# Swapping CDR residues in an Fv against a Novosphingobium DUF4402 protein

The starting design is an antibody Fv modelled against a DUF4402 domain-containing protein from Novosphingobium sp.

Starting Fv: VH: QVQLVQSGAEVKKPGSSVKVSCKASGGTLSKNVVSWVRQAPGQGLEWMGGIFVIFDKTNYAQKFQGRVTITADESSAYMELSSLRSEDTAVYYCATNSYPVPEFVSDYWGQGTLVTVSS VL: DIQMTQSPSTLSASVGDRVTITCRASQNVRKFLAWYQQKPGKAPNLLIYKASTLHTGVPSRFSGSGSGTEFTLTISSLQPDDLATYYCQQVAYIPTFGQGTKVEVK

Target: MSEANRHFDQLEQVKMSKINKISALALSGAALAVAQPAYAQSSVDASVAVVNPLTIGSVLSLSFGDIVPGATAGSVTVDTNDTRTASGVTLASNGTTVRSGVVNLSGAGAATFSVAIGGVGGNPVKLTKSDDDAKSMTVDTFKVRVSTDNTETEQTSSIAGALASGAAALYIGGRLNVGASADLPVGEYSTNHTGGNPIQVTVSYN

Predicted complex (target, then binder):
């Protein structure tokens, strides 16, 4: 565009500014006002919704029950429906309940959310022996079931879910990596012992 | 297979309360939502409220808010409806989900409890 | 509360007919929609959940479709045992039922 066109555009902007000021003064009472040629007006609405925060309530631990390690490394898996399976590990029943982890969620209506399961700080989930943190086992291969859909999904990335009436339960399964019996003295192993690393559950609205 | 057995029929006067029980056998309610649904004679189904048993968390339909109280444990659920009116004459069902059916959807239903409110 | 509207309210059909019942939600309920069958004097029976998942033991002539606000229950070839009242239910919010659709013999 030429210099003359730019100068003409500047004069039109000044003219439109004066027209807008006159129109603003008339707007509140001017439904019946005489038309103002050479100006245009519109309105844009704005809105916001304030919603309940997404919160974690009560939590129940993931429990692999009682096990007897084999001569070589193996594994124990607990699924999201409390079913336990093993490879190279003997499963025992000596009073410890087998259970998926359970997380109570509360939030807005039927809002959607994402879930990520892992170890704190991006470190492996780690169970240590109560009196010796050099003795440990790890958990990986997490499975998640969101109660409002009830499909079990193995986590490879974040898991999608939705609340129903502002609530949902998350059921969490996983695979316990069990070393050879020679490396695992008898005792209680927990993420809550010295040197342990717990399961971190991260939830966010979509 | 979970079975839901409800308490027997009741005849009530206007202004009184009724408490209907629902007992689970062959399973537990702990990982379920128990819903209460009523049906007046010749009418459709009406969801009254429900309880997310493991969390002891209740939700009520707006119509019944303030008149209905739902409680539960691992084996039983209860619904109490207060300030009864003749319009509350209905069959009252307890119902629950079972895995893999999602919560609030009901694949198991009690036999129903007739509550008659007569002047 | 979310209003669920079924259409038609009453439907007359012959054995062997294809039957279609619709359910409209007053707002988006995604796929959180179930269908029930009820015969007189009996509790409802679950047919379909998550809009299109057939419940265990339900005959394959029943199918469901839809998402969001519009849903359909289809009976591909009506049988005498299918003469009943049908209800949709949304469970995305505080659960609500449709008013019901009575299927009658022509």
């Amino acid at each position: 565009m030429s210099e003359a066109n730019r100068h003409f555009d500047q004069l039109e902007q000044v003219k439109m500014s004066k027209i807008n000021k006159i129109s603003a003064l008339a707007l509140s009472g001017a439904a019946l006002a005489v038309a103002q040629p050479a100006y245009a007006q519109s309105s844009v609405d704005a809105s916001v919704a304030v919603v309940n925060p997404l919160t974690i309530g009560s939590v129940l631990s993931l429990s692999f029950g009682d096990i007897v390690p084999g001569a070589t490394a193996g594994s124990v898996t607990v699924d999201t429906n409390d079913t336990r399976t093993a490879s190279g590990v003997t499963l025992a029943s000596n009073g410890t309940t087998v259970r998926s982890g359970v997380v109570n969620l509360s939030g807005a209506g039927a809002a959607t959310f994402s879930v990520a399961i892992g170890g704190v700080g991006g470190n492996p989930v780690k169970l240590t022996k109560s009196d010796d943190d050099a003795k440990s086992m790890t958990v990986d291969t997490f499975k998640v079931r969101v109660s409002t859909d009830n499909t079990e999904t193995e986590q490879t990335s974040s898991i999608a879910g939705a609340l129903a009436s502002g609530a949902a339960a998350l059921y969490i399964g996983g695979r316990l990596n069990v070393g050879a019996s020679a490396d695992l003295p008898v005792g209680e192993y927990s993420t809550n012992h010295t040197g342990g690393n717990p399961i971190q559950v991260t939830v966010s609205y979509n | 297979q979970v079975q839901l057995v409800q308490s027997g029929a009741e005849v009530k006067k206007p202004g009184s309360s009724v408490k209907v029980s629902c007992k689970a056998s062959g399973g537990t309610l702990s990982k379920n939502v128990v819903s209460w649904v009523r049906q007046a004679p010749g009418q459709g189904l009406e969801w009254m409220g429900g309880i997310f048993v493991i969390f002891d968390k209740t939700n009520y339909a707006q119509k019944f808010q303030g008149r209905v109280t739902i409680t539960a444990d691992e084996s039983s659920a209860y619904m109490e409806l207060s300030s009864l009116r003749s319009e509350d004459t209905a069959v009252y069902y307890c119902a629950t989900n079972s895995y893999p059916v999602p919560e609030f959807v009901s694949d198991y239903w009690g036999q129903g409890t007739l509550v008659t409110v007569s002047s | 509360d979310i209003q669920m509207t079924q259409s038609p309210s009453t439907l007359s059909a012959s054995v062997g007919d294809r039957v279609t019942i619709t359910c409209r939600a007053s707002q988006n309920v995604r796929k959180f929609l179930a269908w029930y069958q009820q015969k007189p004097g009996k509790a409802p029976n679950l047919l379909i959940y998550k809009a299109s998942t057939l419940h265990t033991g339900v005959p394959s002539r029943f199918s469901g479709s839809g998402s969001g606000t519009e849903f359909t229950l289809t009976i591909s070839s009506l049988q005498p045992d299918d003469l009943a009242t049908y209800y949709c239910q949304q469970v995305a919010y505080i659960p609500t039922f449709g008013q019901g659709t009575k299927v009658e013999v022509k």

Nothing here is measured in a lab: the structures and the verdicts both come from computational prediction. Numbering runs sequentially along each chain and follows no antibody scheme.

Heavy CDR3 lies along the target loop from S147 to N150, with heavy E103 pairing backbone to backbone with target S147. In CDR2, heavy F55 rests on target strand residues V102, N104 and A169, while in CDR1 heavy K31 forms a salt bridge with target D82. Light K50 forms another with target D149, and the backbone of light residues 92 to 94 hydrogen-bonds to target S165. Each candidate is compared with the reference, the best design so far, initially this Fv.

## Heavy F55D + Y99P

The predicted binding verdict for heavy F55D + Y99P is far worse. No reliable pose emerges. Aspartate puts a charge where a ring covers target V102, and proline removes the tyrosine lying against target N81, R145 and N150, so either could be responsible.

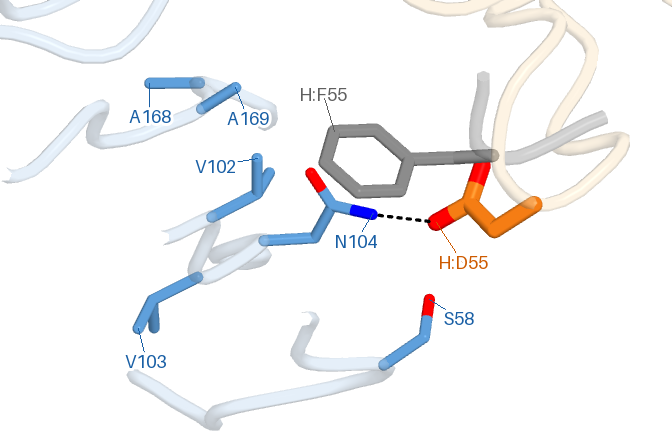
Heavy F55D beside target V102, N104 and A169, with the old side chain gray, the new one orange and target residues blue. Here and below, any dashes link polar atoms that lie close in one sampled model; the text counts only contacts that most of the models share.

## Heavy P102F + F104I + light R30Y

With heavy P102F + F104I + light R30Y, predicted binding worsens sharply. The original residues touch target T148 and D149, A164, and T112, respectively. The candidate cannot be placed with confidence, so their replacements' contacts are unknown.

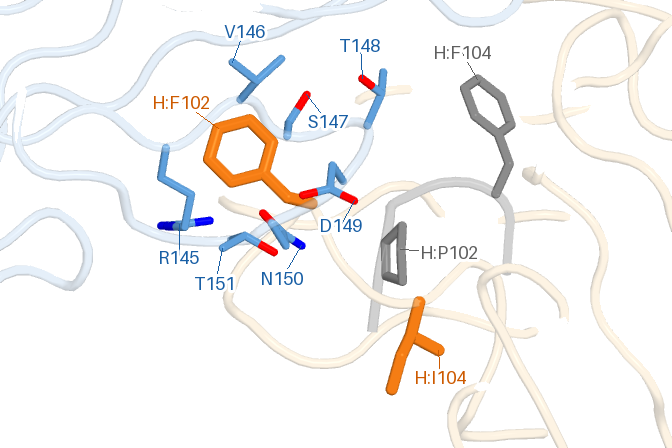
Heavy P102F + F104I, laid onto the reference pose, beside target S147, T148 and D149.

## Heavy K31T + light Y93K

Heavy K31T + light Y93K is computed to be strongly detrimental. Threonine cannot keep the salt bridge to target D82, and lysine replaces a ring resting on target A110. With the docking uncertain, both are only possible causes.

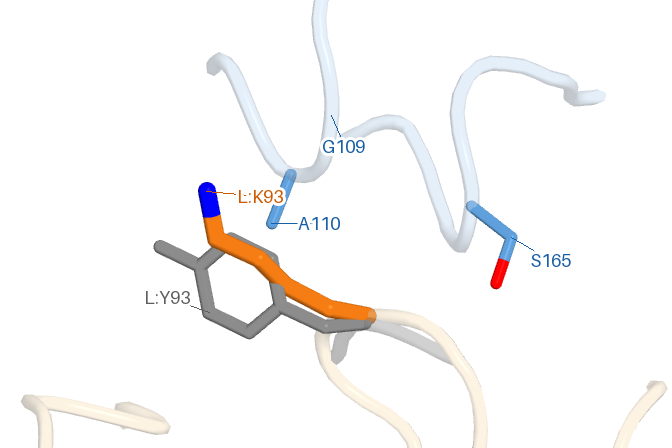
Light Y93K, laid onto the reference pose, near target G109, A110 and S165.

## Heavy K31D + F55I + N97E + P100R

The heavy K31D + F55I + N97E + P100R form is predicted to perform far worse than the reference. It finds no dependable pose. Heavy D31 may repel target D82, while heavy E97 and R100 add charges at positions that only graze the target loop around N150.

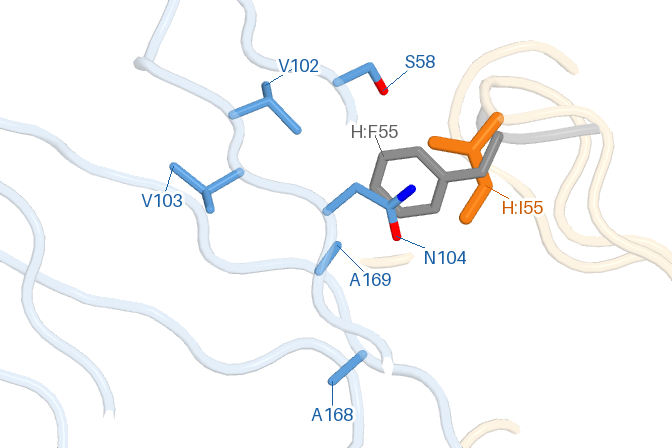
Heavy F55I, laid onto the reference pose, near target V102, N104 and A169.

## Heavy F55W + light R30D

Modelled binding for heavy F55W + light R30D is judged far worse. Tryptophan may be too bulky for the surface around target V102, and aspartate reverses the charge beside target T112, but there is no trustworthy pose to check either idea.

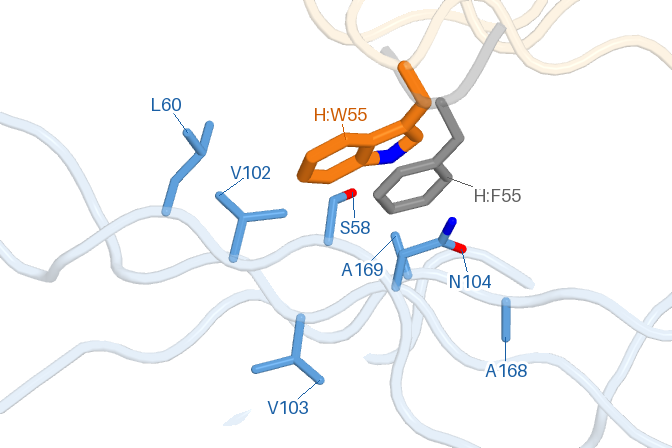
Heavy F55W with target L60, V102, N104 and A169.

## Heavy F52W + F55M + E103H

The predicted binding verdict for heavy F52W + F55M + E103H is improved. Where heavy F52 touches target A168, the larger indole also reaches S147, A167 and A169. Flexible heavy M55 keeps target N104 and A169 and trades V102 for V59.

Heavy H103 preserves the backbone pairing with target S147, gives up the other hydrogen bond to it, and both packs against and hydrogen-bonds to target Y171. Broader packing plausibly explains the gain, though no single swap can claim it. This candidate becomes the reference.

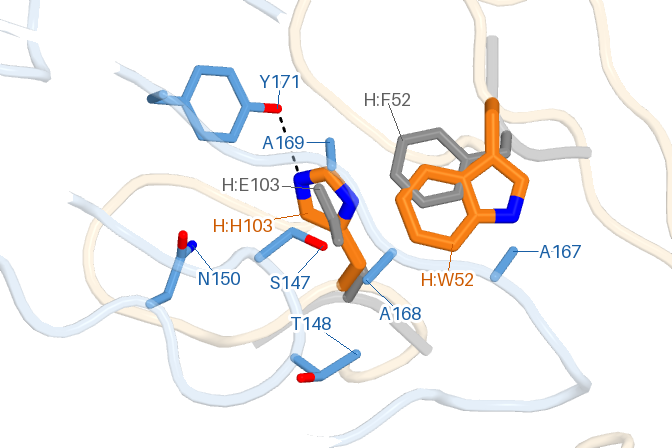
Heavy E103H + F52W among target S147, A167, A168, A169 and Y171.

## Heavy N59I + Y99S + light R30K

With heavy N59I + Y99S + light R30K, predicted binding holds. Heavy S99 loses target N81 but keeps R145 and hydrogen-bonds to the N150 backbone. Light K30 bonds to the backbone of target A110, and heavy position 59 still only brushes target S165. New polar contacts may offset lost packing. The reference stays.

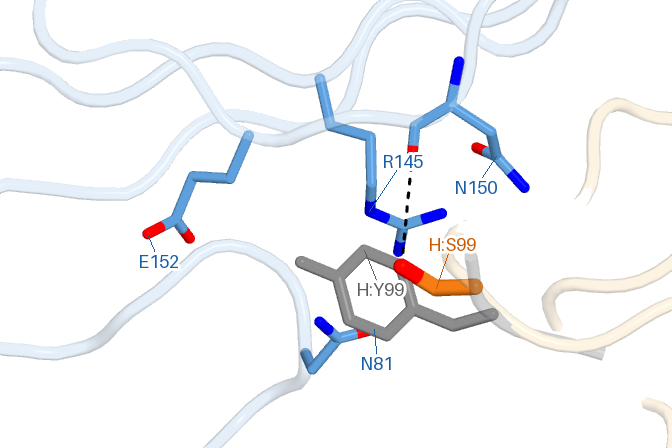
Heavy Y99S near target N81, R145 and N150.

## Heavy H103F + light I94G

Heavy H103F + light I94G is computed to be about neutral. Phenylalanine loses the hydrogen bond to target Y171 but keeps the packing, and heavy W52 and M55 pick up strand contacts. Light G94 still bonds to target S165, since that takes only backbone. Neither swap is adopted here.

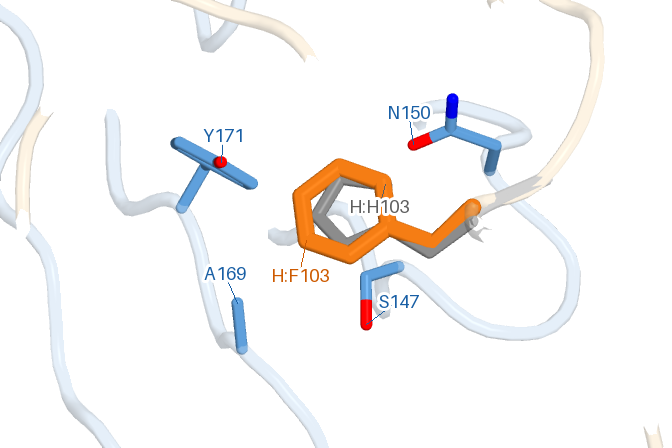
Heavy H103F beside target S147, A169 and Y171.

## Heavy Y99R + P102I

The heavy Y99R + P102I form is predicted to perform worse than the reference. Arginine gains a salt bridge to target D82 but sits close to target R145, so repulsion may outweigh attraction. Heavy I102 keeps target T148 and D149, although losing proline's rigidity could also cost something.

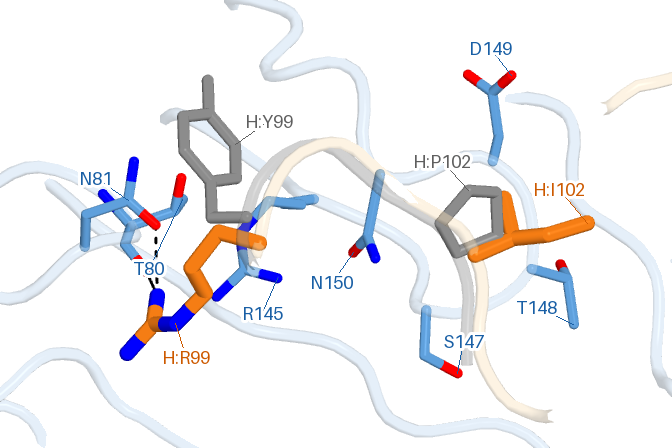
Heavy Y99R + P102I near target N81, R145, T148 and D149.

## Heavy M55L + Y99W + P102R + F104W

Modelled binding for heavy M55L + Y99W + P102R + F104W is judged far worse. The pose is too uncertain to read. Enlarging three heavy CDR3 residues together may disrupt their fit against target R145, T148, D149 and A164.

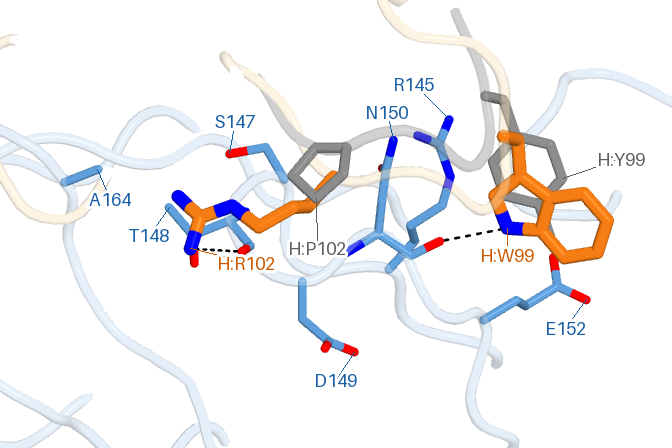
Heavy P102R + Y99W with target R145, T148, D149 and N150.

## Heavy M55L + N97Q + light I94G

The predicted binding verdict for heavy M55L + N97Q + light I94G is worse. Leucine keeps target N104 but loses V59 and A169. Heavy Q97 still skims target N150 and light G94 keeps its backbone bond, so leucine's shorter, branched shape is the likeliest cause.

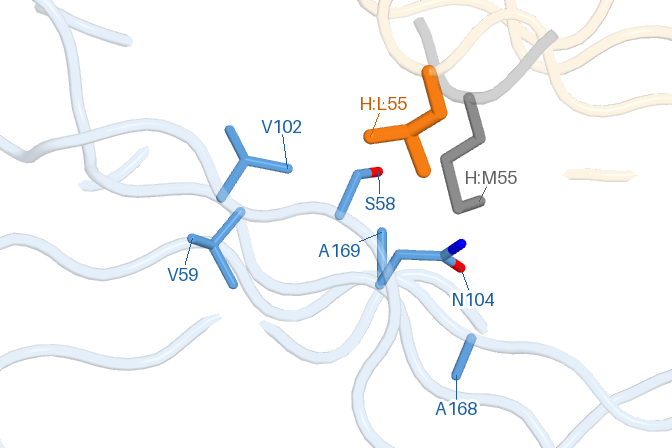
Heavy M55L near target V59, N104 and A169.

## Heavy H103F + F104W

With heavy H103F + F104W, predicted binding improves, and both swaps enter the reference. Heavy F103 keeps target S147 and Y171 and adds A169, while heavy W52 trades target A167 for N104. Heavy W104 leaves target A164 and finds no lasting partner.

Since heavy H103F is neutral alongside light I94G, its company evidently matters. Tryptophan might shape the loop indirectly, but the contacts do not show how.

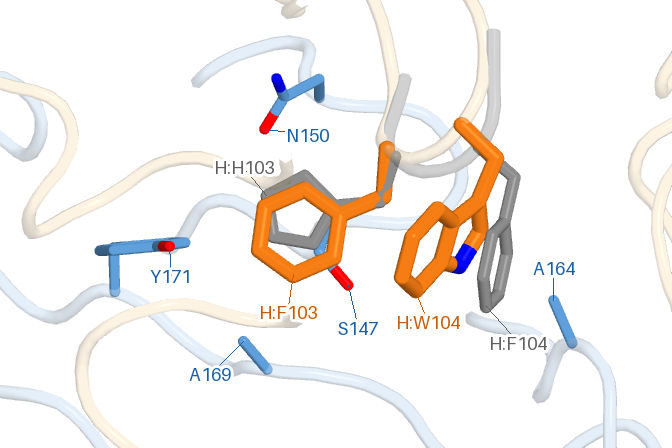
Heavy H103F + F104W with target S147, A164, A169 and Y171.

## Heavy I54E + Y99F + P100I + P102S

Heavy I54E + Y99F + P100I + P102S is computed to be strongly detrimental. Heavy E54 sets a charge against hydrophobic target L60, and neighboring heavy M55 loses target V59. Heavy F99 loses target R145, and heavy S102 loses target D149 while bonding to the T148 backbone. Removing both prolines may also loosen the loop.

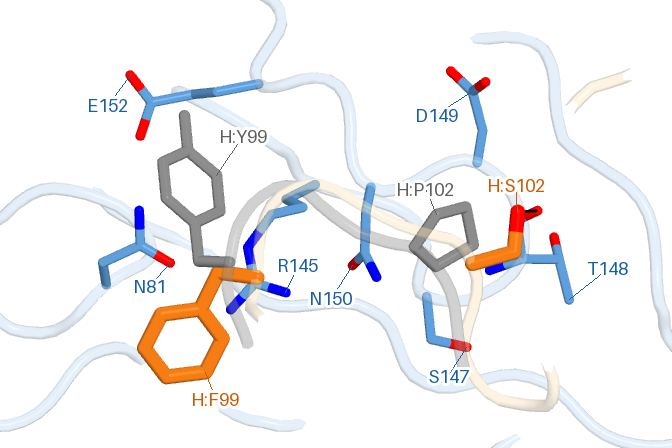
Heavy P102S + Y99F near target N81, R145, T148 and D149.

## Light F32I + V91I + Y93R + I94G

The light F32I + V91I + Y93R + I94G form is predicted to perform better than the reference, and replaces it. Local contacts do not explain why. Light I32 loses packing on target T148 and A162, and light I91 hardly reaches the target. Light R93 keeps target A110 but drops its bond to S165, while light G94 keeps its own.

Across the interface, heavy W52 gains target V102, and heavy M55 trades target N104 for S58 and L60. The Fv may be settling more snugly onto the strands, even as heavy K31 loses its salt bridge.

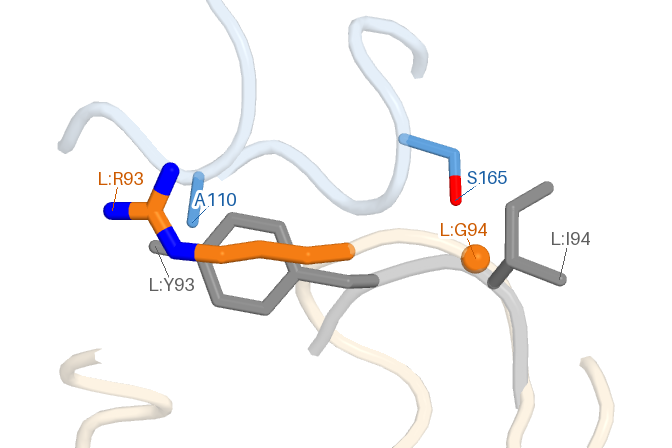
Light Y93R + I94G beside target A110 and S165.

## Heavy K31R + M55F + light R30L

Modelled binding for heavy K31R + M55F + light R30L is judged far worse. Heavy R31 restores the salt bridge to target D82, and heavy F55 touches the same residues as methionine. However, light L30 cannot hydrogen-bond to the target A110 backbone as arginine does, and heavy W52 loses its bond to target Y171. These losses may contribute, but hardly explain so large a drop.

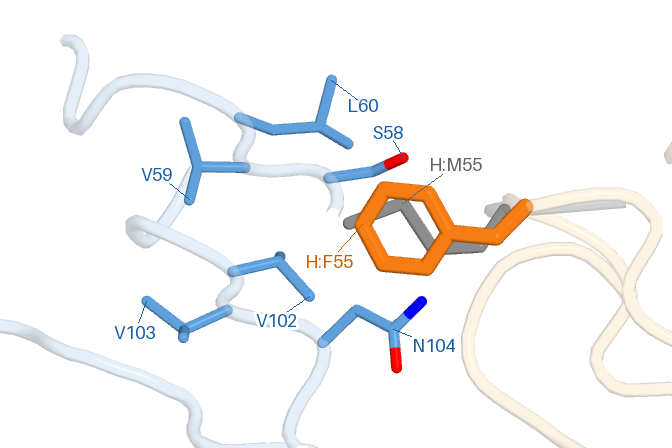
Heavy M55F against target S58, V59, L60 and V102.

## The resulting design and what the target wants

The best design carries heavy F52W + F55M + E103F + F104W and light F32I + V91I + Y93R + I94G, and is predicted to bind far better than the start.

Final Fv: VH: QVQLVQSGAEVKKPGSSVKVSCKASGGTLSKNVVSWVRQAPGQGLEWMGGIWVIMDKTNYAQKFQGRVTITADESSAYMELSSLRSEDTAVYYCATNSYPVPFWVSDYWGQGTLVTVSS VL: DIQMTQSPSTLSASVGDRVTITCRASQNVRKILAWYQQKPGKAPNLLIYKASTLHTGVPSRFSGSGSGTEFTLTISSLQPDDLATYYCQQIARGPTFGQGTKVEVK

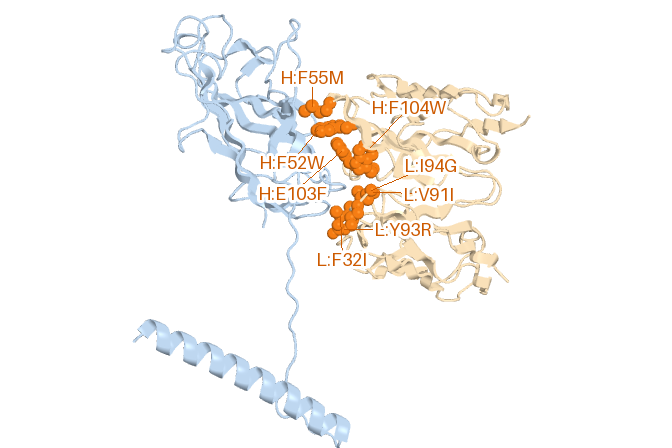
The whole final complex, with the target pale blue, the binder pale orange and side chains that differ from the start as orange spheres.

The predictions favor hydrophobic coverage of the target strands: tryptophan at heavy 52, isoleucine at heavy 54, flexible methionine at heavy 55, and an aromatic ring at heavy 103 against target Y171. They also favor keeping heavy P102 on target T148 and D149, as every candidate replacing it does worse, though always with other swaps present.

Polar anchors surround that packing in the favored model. The backbones of heavy 101 and 103 hold target N150 and S147, and those of light 92 and 94 hold target S165, with glycine sufficient at light 94. Light K50, never varied, pairs with target D149, and a basic residue at light 30 reaches the target A110 backbone. Heavy 99 appears to accept tyrosine or serine.

Because swaps come in groups, the warnings are tentative. The predictions lean against replacing heavy M55, removing the heavy CDR3 prolines, putting acids on the patch around target L60 and V102, or placing arginine beside target R145. An added salt bridge to target D82 is no guarantee of better predicted binding.